The target is a Streptosporangiales protein of the polyketide cyclase / dehydrase and lipid transport family, or possibly one domain of it.

Target sequence: MSGMRFSFRSQRLPASVRTALATEPGERVLTHARSGEDGYVVATDQALFLPDGTRLPWHLVDKASWDEEGLTIVPTRGASHRVPAAEPGRLPEVVRERVMHSIVVSKYVTLEERGGGVRIVARRRPGTSELLWEFAFDPGMDPDDPGLRALAEQALEGMRRTMGV

Starting binder, a 79-residue minibinder: MSLEEIKEAIRKAYFQIFPLKGGEIKVRLTIEDDDDSVYADIYMNDPSKDPESVRRKLIENIDEIAREVRRYMEARRRQ

Here is the predicted structure of the unmutated complex.
Amino acid sequence: MSGMRFSFRSQRLPASVRTALATEPGERVLTHARSGEDGYVVATDQALFLPDGTRLPWHLVDKASWDEEGLTIVPTRGASHRVPAAEPGRLPEVVRERVMHSIVVSKYVTLEERGGGVRIVARRRPGTSELLWEFAFDPGMDPDDPGLRALAEQALEGMRRTMGV
Amino acid sequence: MSLEEIKEAIRKAYFQIFPLKGGEIKVRLTIEDDDDSVYADIYMNDPSKDPESVRRKLIENIDEIAREVRRYMEARRRQ
């Protein structure tokens, strides 16, 4: 008694799209998804490419979320990106893995004099040993406050000396 | 892809569950084959719609599923 039926289809990344990607030498495509009628989102081992040609290296991506219509990408700096992708395939799995892989340090430091703290995060630029350090202050703190930034920089210096980075 | 490579992809696969009428569901597996993303839609009866139940059924039927995937992939490569 057969309990299963099967239906198959494929989606190929067009050669013209793949060739037009501004990839680095040795960069490999991991997965892709259609975006709208004639666009594509492409994830490589180094970056996420948006349909408009924007390249987001993984160390510059803070997080991503998905719904039935597509994905929202929050960069570490700048405005969020909203991208249609009704059939995302493996894109959500690959994006989550790549973003998590980029994080090499995540440590919370209390700033007792300010009633809260800061999360110090280091993300590794893909294919290099270069680190990008970012501060995520607790809610209610002004991230542009020079005093807060000075305390966070001091904590970062202590961390780097201890970790040898 | 060899049959064993396809089975391993199925074991690791991210899948989506789409409810249908009655207790039927559609389970979509996505398998990467070079520049192609292959979408394998599997229709099965599972009123629970529970990912763990679905994963168990995928594993229980992995030989049949993998053969169907390979058959599709081979047919595509012939044109």

The site centres on the target strand from R5 to Q11, with additional surface around T31 and from E87 to E93. The binder's third strand pairs with that strand, and its second helix covers target M4, F6 and F8. All structures and binding outcomes described here are computed, and none has been measured.

## Step 1: D34G+R76K

D34G+R76K is superior to the starting design by the score, and both mutations are kept. Binder loop position 34 has no lasting target contact with either residue. On the second helix, K76 still lies against target S10 and near the like charge of R12, but lacks the arginine's hydrogen bond to S10. These contacts do not explain the gain.

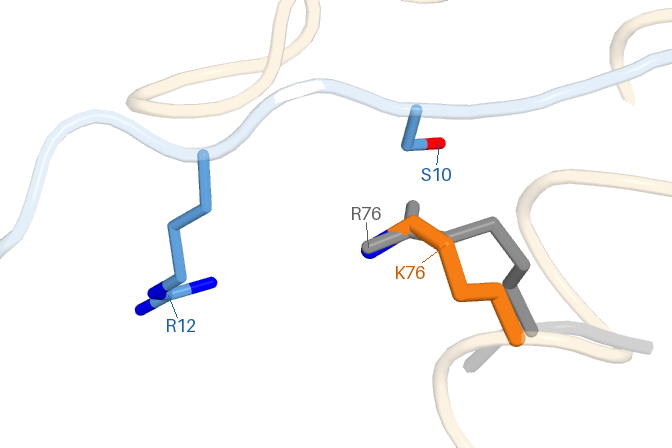
R76K beside target S10 and R12, with the old side chain gray, the new one orange and target residues blue. Here and below, any dashes link polar atoms that lie close in one sampled model; the text follows the consensus of the predictions, so the two can differ.

## Step 2: Y14R+E32G+S37D

By the score, Y14R+E32G+S37D is superior and becomes the best design so far. On the third strand, D37 keeps the backbone pairing with target Q11 and adds a hydrogen bond to T31 and a salt bridge to R90. It thus takes over partners that binder loop position 32 largely gives up. R14 only grazes the target helix where tyrosine rested on E93. A better-placed carboxylate may explain the gain, though this step isolates no mutation.

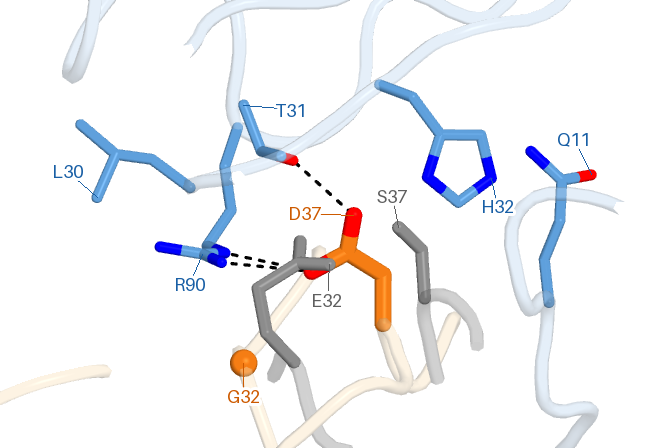
S37D and E32G near target Q11, T31 and R90.

## Step 3: R14K+I42V+E64M

R14K+I42V+E64M scores as inferior and is dropped. K14 settles against target E93, while V42 and M64 both stay on M4 and F6. Losing the hydrogen bond from binder E64 to target S2 may matter, as may the smaller side chain at 42.

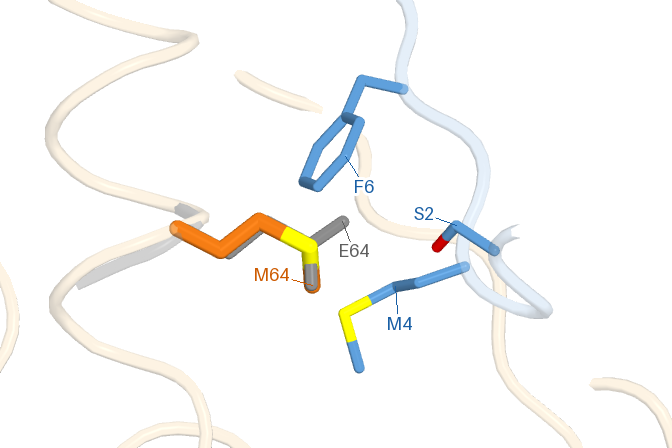
E64M near target S2, M4 and F6, with the old binder laid onto the new pose.

## Step 4: G32D+E68W+Y72L

With G32D+E68W+Y72L, the design is far inferior by the score. It has no reliably predicted placement, so its contacts cannot be read. In the best design so far, binder E68 covers target F6 and F8, and Y72 lies on F8 and R9 while hydrogen bonding to S10. Disturbing this helix face is a plausible cause.

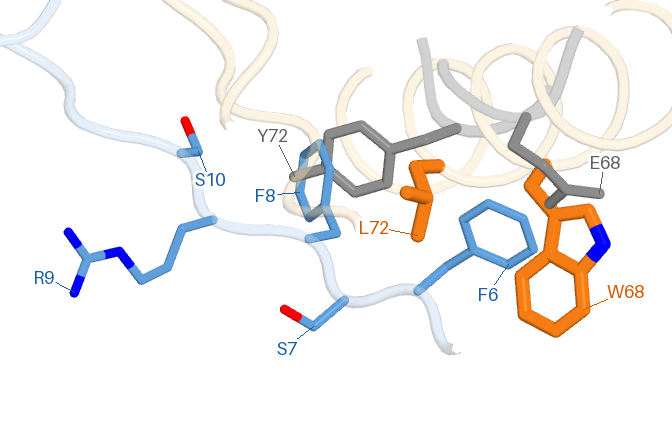
Y72L and E68W along target residues F6 to S10.

## Step 5: D37E+A40L

The score rates D37E+A40L inferior. E37 retains the bonds to target Q11, T31 and R90, and L40 reaches F6 as well as F8. Elsewhere, binder T30, D36 and Y72 lose their packing against target G89, R12 and R9, respectively. The bulkier strand residues may nudge their neighbours away from the target.

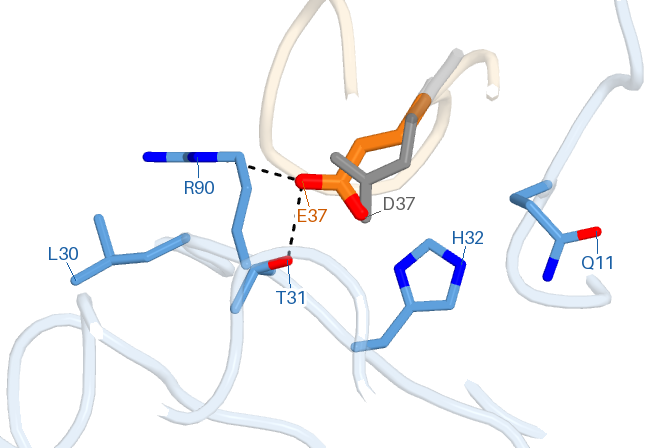
D37E beside target Q11, T31 and R90.

## Step 6: Y72M

Y72M on its own is inferior by the score. Methionine still meets target F8, but loses the contact with R9 and the hydrogen bonds to the backbone and side chain of S10. Tyrosine probably suits this spot because its ring covers a nonpolar surface while its hydroxyl reaches a polar one.

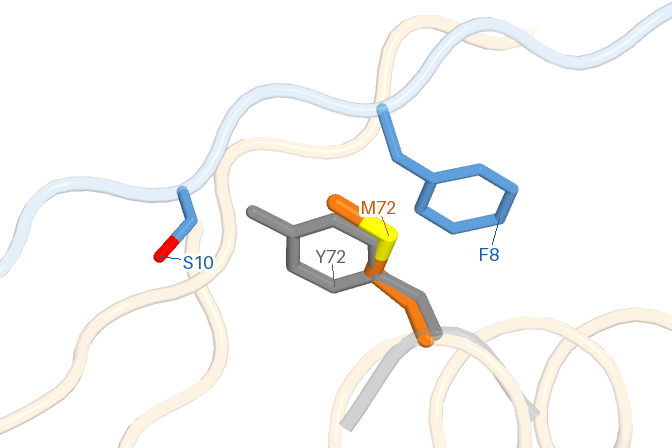
Y72M near target F8 and S10, with the old binder laid onto the new pose.

## Step 7: I31V+V38D+Y72N

I31V+V38D+Y72N comes out far inferior, and the modelled complex is uncertain. Binder I31 and V38 have only glancing target contacts beforehand. Asparagine is probably too short to span target F8 and S10 as Y72 does, and D38 may put a charge unfavorably close to F8.

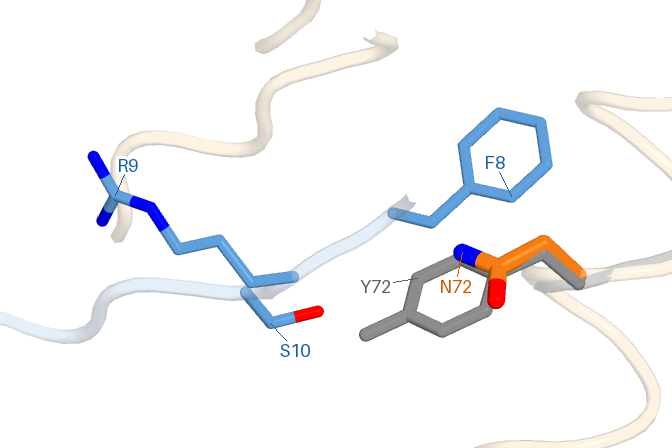
Y72N near target F8, R9 and S10, with the variant laid onto the earlier design's pose.

## Step 8: I31Q+N61Y+Y72L

The score for I31Q+N61Y+Y72L is also far inferior. No dependable binding arrangement emerges. Leucine cannot supply the side-chain hydrogen bonds to target S10, and a tyrosine at 61 may crowd target M4, where asparagine sits. Their shares of the loss, and that of I31Q, are unknown.

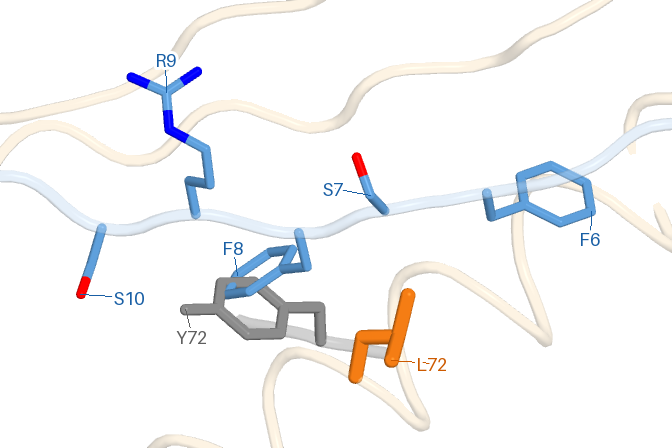
Y72L beside target residues F6 to S10.

## Step 9: A13V+N61I

A13V+N61I is inferior by a wide margin, with no trustworthy placement on the target. Beforehand, binder A13 skims target E93 and N61 rests on M4. Both variants that replace N61 fare badly, which suggests a sensitive position, although each carries other mutations.

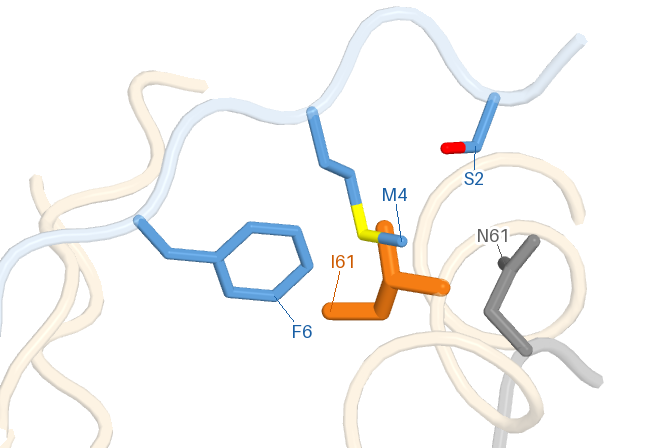
N61I near target S2, M4 and F6, with the variant laid onto the earlier design's pose.

## Step 10: V69I

V69I scores about level with the best design so far and is not kept. Either side chain reaches target F8 from the second helix, so the extra carbon appears to fit without adding anything useful.

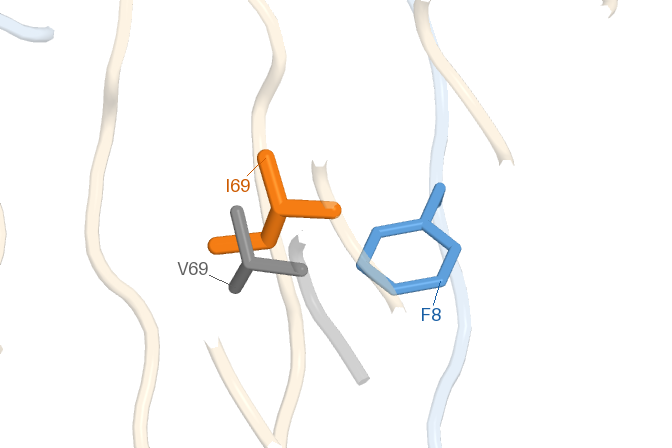
V69I against target F8.

## Step 11: E24N+Y39W

The pair E24N+Y39W is inferior by the score. Neutral N24 loses the second strand's salt bridge to target R5. W39 keeps the backbone pairing with R9 and extends its packing to E87, but gives up tyrosine's hydrogen bond to Q11. Either polar loss could outweigh the larger ring's added contact.

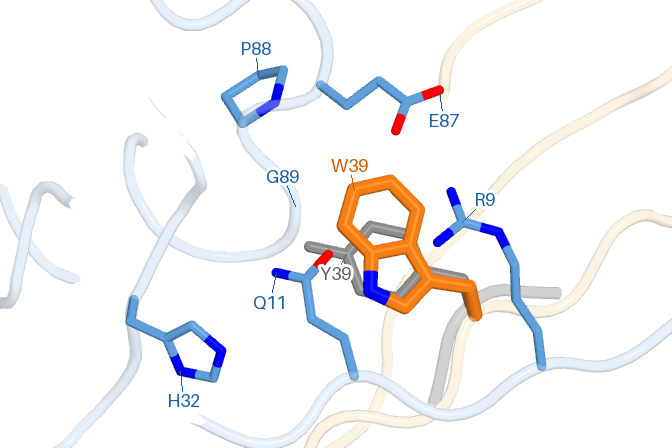
Y39W among target R9, Q11, E87 and G89.

## Step 12: F15P+R28D

F15P+R28D also earns an inferior score. Replacing binder R28 removes a like charge near target R9, but also the salt bridge to E87, and D28 finds no lasting partner. Binder Y72 trades its hydrogen bond to the S10 side chain for simple packing. Position 15 has no steady contact either way, though proline could alter its loop.

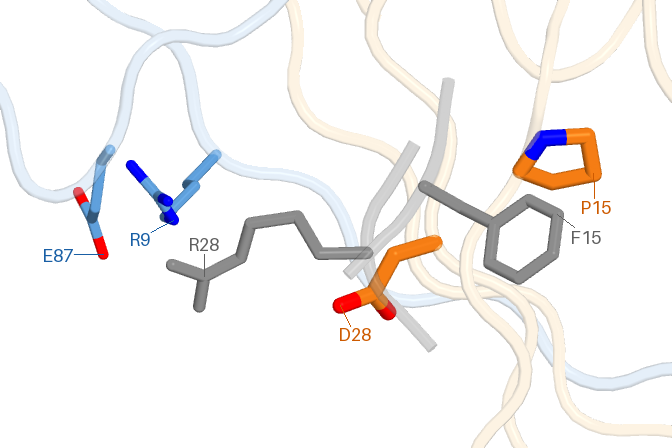
R28D and F15P, with target R9 and E87.

## Step 13: I65M+V69T

I65M+V69T leaves the score essentially unchanged and is set aside. M65 still covers target M4 and F6, and T69 still meets F8. These helix positions seem to accept modest changes that preserve the packing.

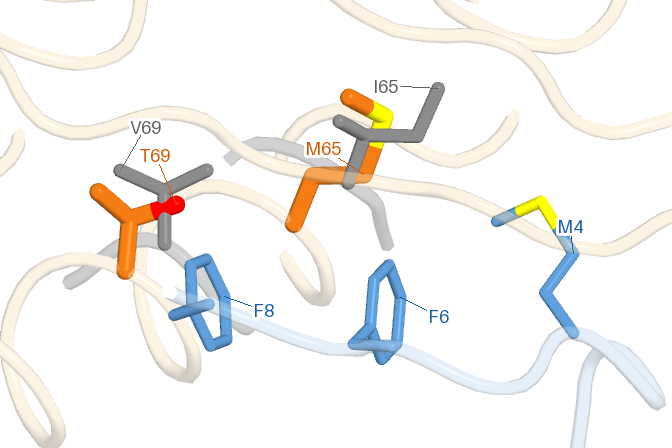
I65M and V69T over target M4, F6 and F8.

## Step 14: D36Y+Y72L

By the score, D36Y+Y72L is inferior. Binder position 36 loses its salt bridge to target R12, although the tyrosine lies against R12 and hydrogen bonds to S10. L72 retains only the F8 contact. A defined complex survives here, so Y72L alone may not explain the larger losses in steps 4 and 8.

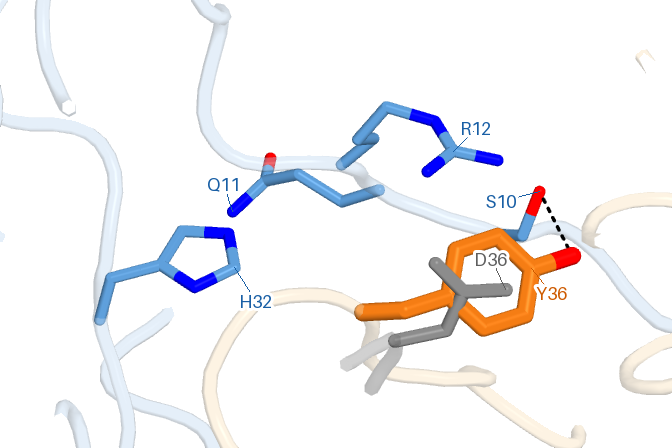
D36Y beside target S10, Q11 and R12.

## Step 15: D35M+D37T+E64D

D35M+D37T+E64D roughly ties with the best design so far and is not carried forward. M35 gains a backbone hydrogen bond to target L13 and nestles against L13, R18 and V29. Meanwhile, T37 loses the bonds to T31 and R90, and the shorter D64 withdraws from M4 and F6. Gains and losses may cancel.

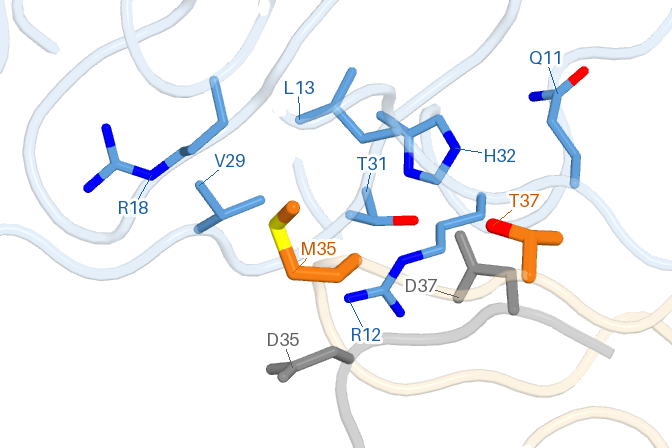
D37T and D35M near target L13, R18, V29 and T31.

## Step 16: T30H+G32Y+K76Y

T30H+G32Y+K76Y is far inferior by the score, and its position on the target is unresolved. Binder T30 normally fits against target G89 and R90, with G32 close to R90 and K76 now only brushing S10. Larger rings may not fit, but no single mutation can be blamed.

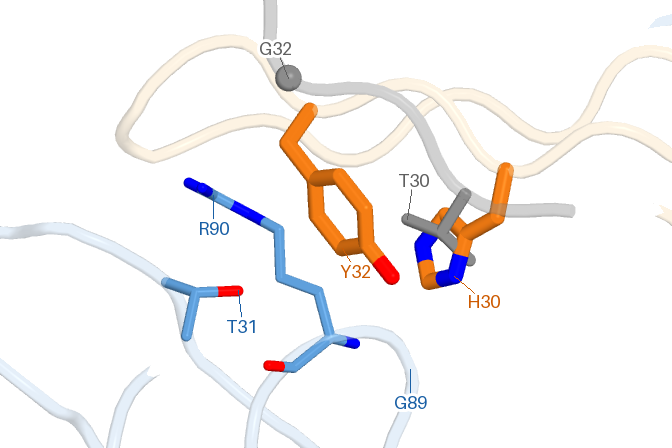
G32Y and T30H near target T31, G89 and R90.

## Step 17: R14Y

R14Y, a return to the starting residue, is superior by the score and is kept. Where arginine only skims target P92, E93 and R96, tyrosine lies against P88 and P92. Aromatic rings commonly pack well on prolines, which may explain the preference. The result also implies that the gain in step 2 comes from E32G, S37D or both.

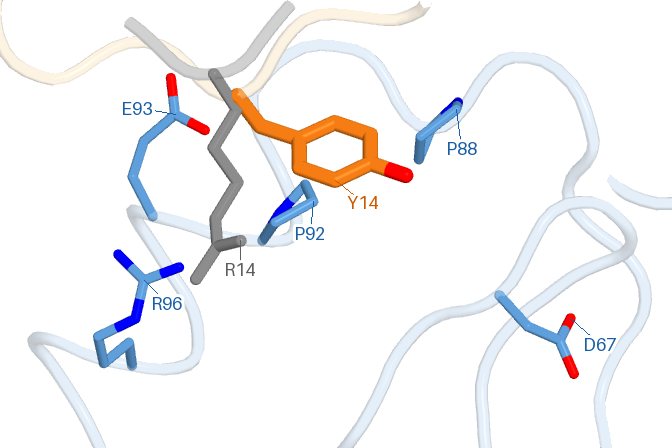
R14Y among target P88, P92, E93 and R96.

## Step 18: Y14G

Y14G gives a far inferior score. Glycine makes a backbone hydrogen bond to target E93, but the proline packing disappears, as does the hydrogen bond from binder Q16 to the backbone of target A86. New bonds from binder G34 and D35 to target H32 and R18 do not compensate. The ring probably helps seat this edge of the binder.

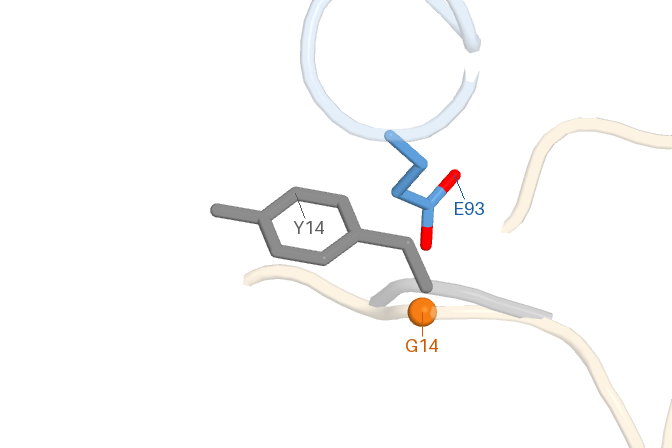
Y14G near target E93, with the old binder laid onto the new pose.

## The resulting design

The best design overall comes from step 17. It carries E32G+D34G+S37D+R76K relative to the start, is far superior to it by the score, and has a confidently predicted interface.

Final sequence: MSLEEIKEAIRKAYFQIFPLKGGEIKVRLTIGDGDDDVYADIYMNDPSKDPESVRRKLIENIDEIAREVRRYMEAKRRQ

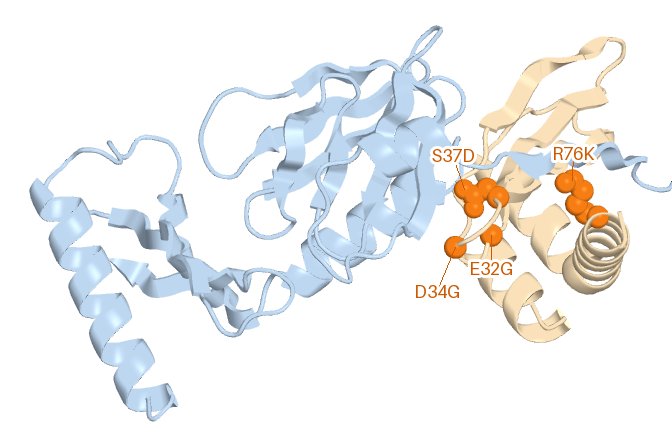
The final complex, with the target pale blue, the binder pale orange and side chains that differ from the start as orange spheres.

The predictions favor a binder whose strand residues 37, 39, 41 and 43 pair with the backbone of target Q11, R9, S7 and R5, while neighbouring strand and helix side chains cover M4, F6 and F8. Single mutations give the clearest support to tyrosine at 14, against target P88 and P92, and tyrosine at 72, spanning F8 and S10. Combined mutations suggest aspartate at 37 for target T31 and R90, with glycine at 32. They also argue for keeping binder Y39, N61 and the salt bridges from E24, R28 and D36 to target R5, E87 and R12.

Binder positions 65 and 69 tolerate side chains of similar size. The predictions disfavor replacing the tyrosine at 14 or 72 and, less certainly, removing those salt bridges, burying a charge near target F8, or adding bulk at binder positions 30, 32, 37 and 40.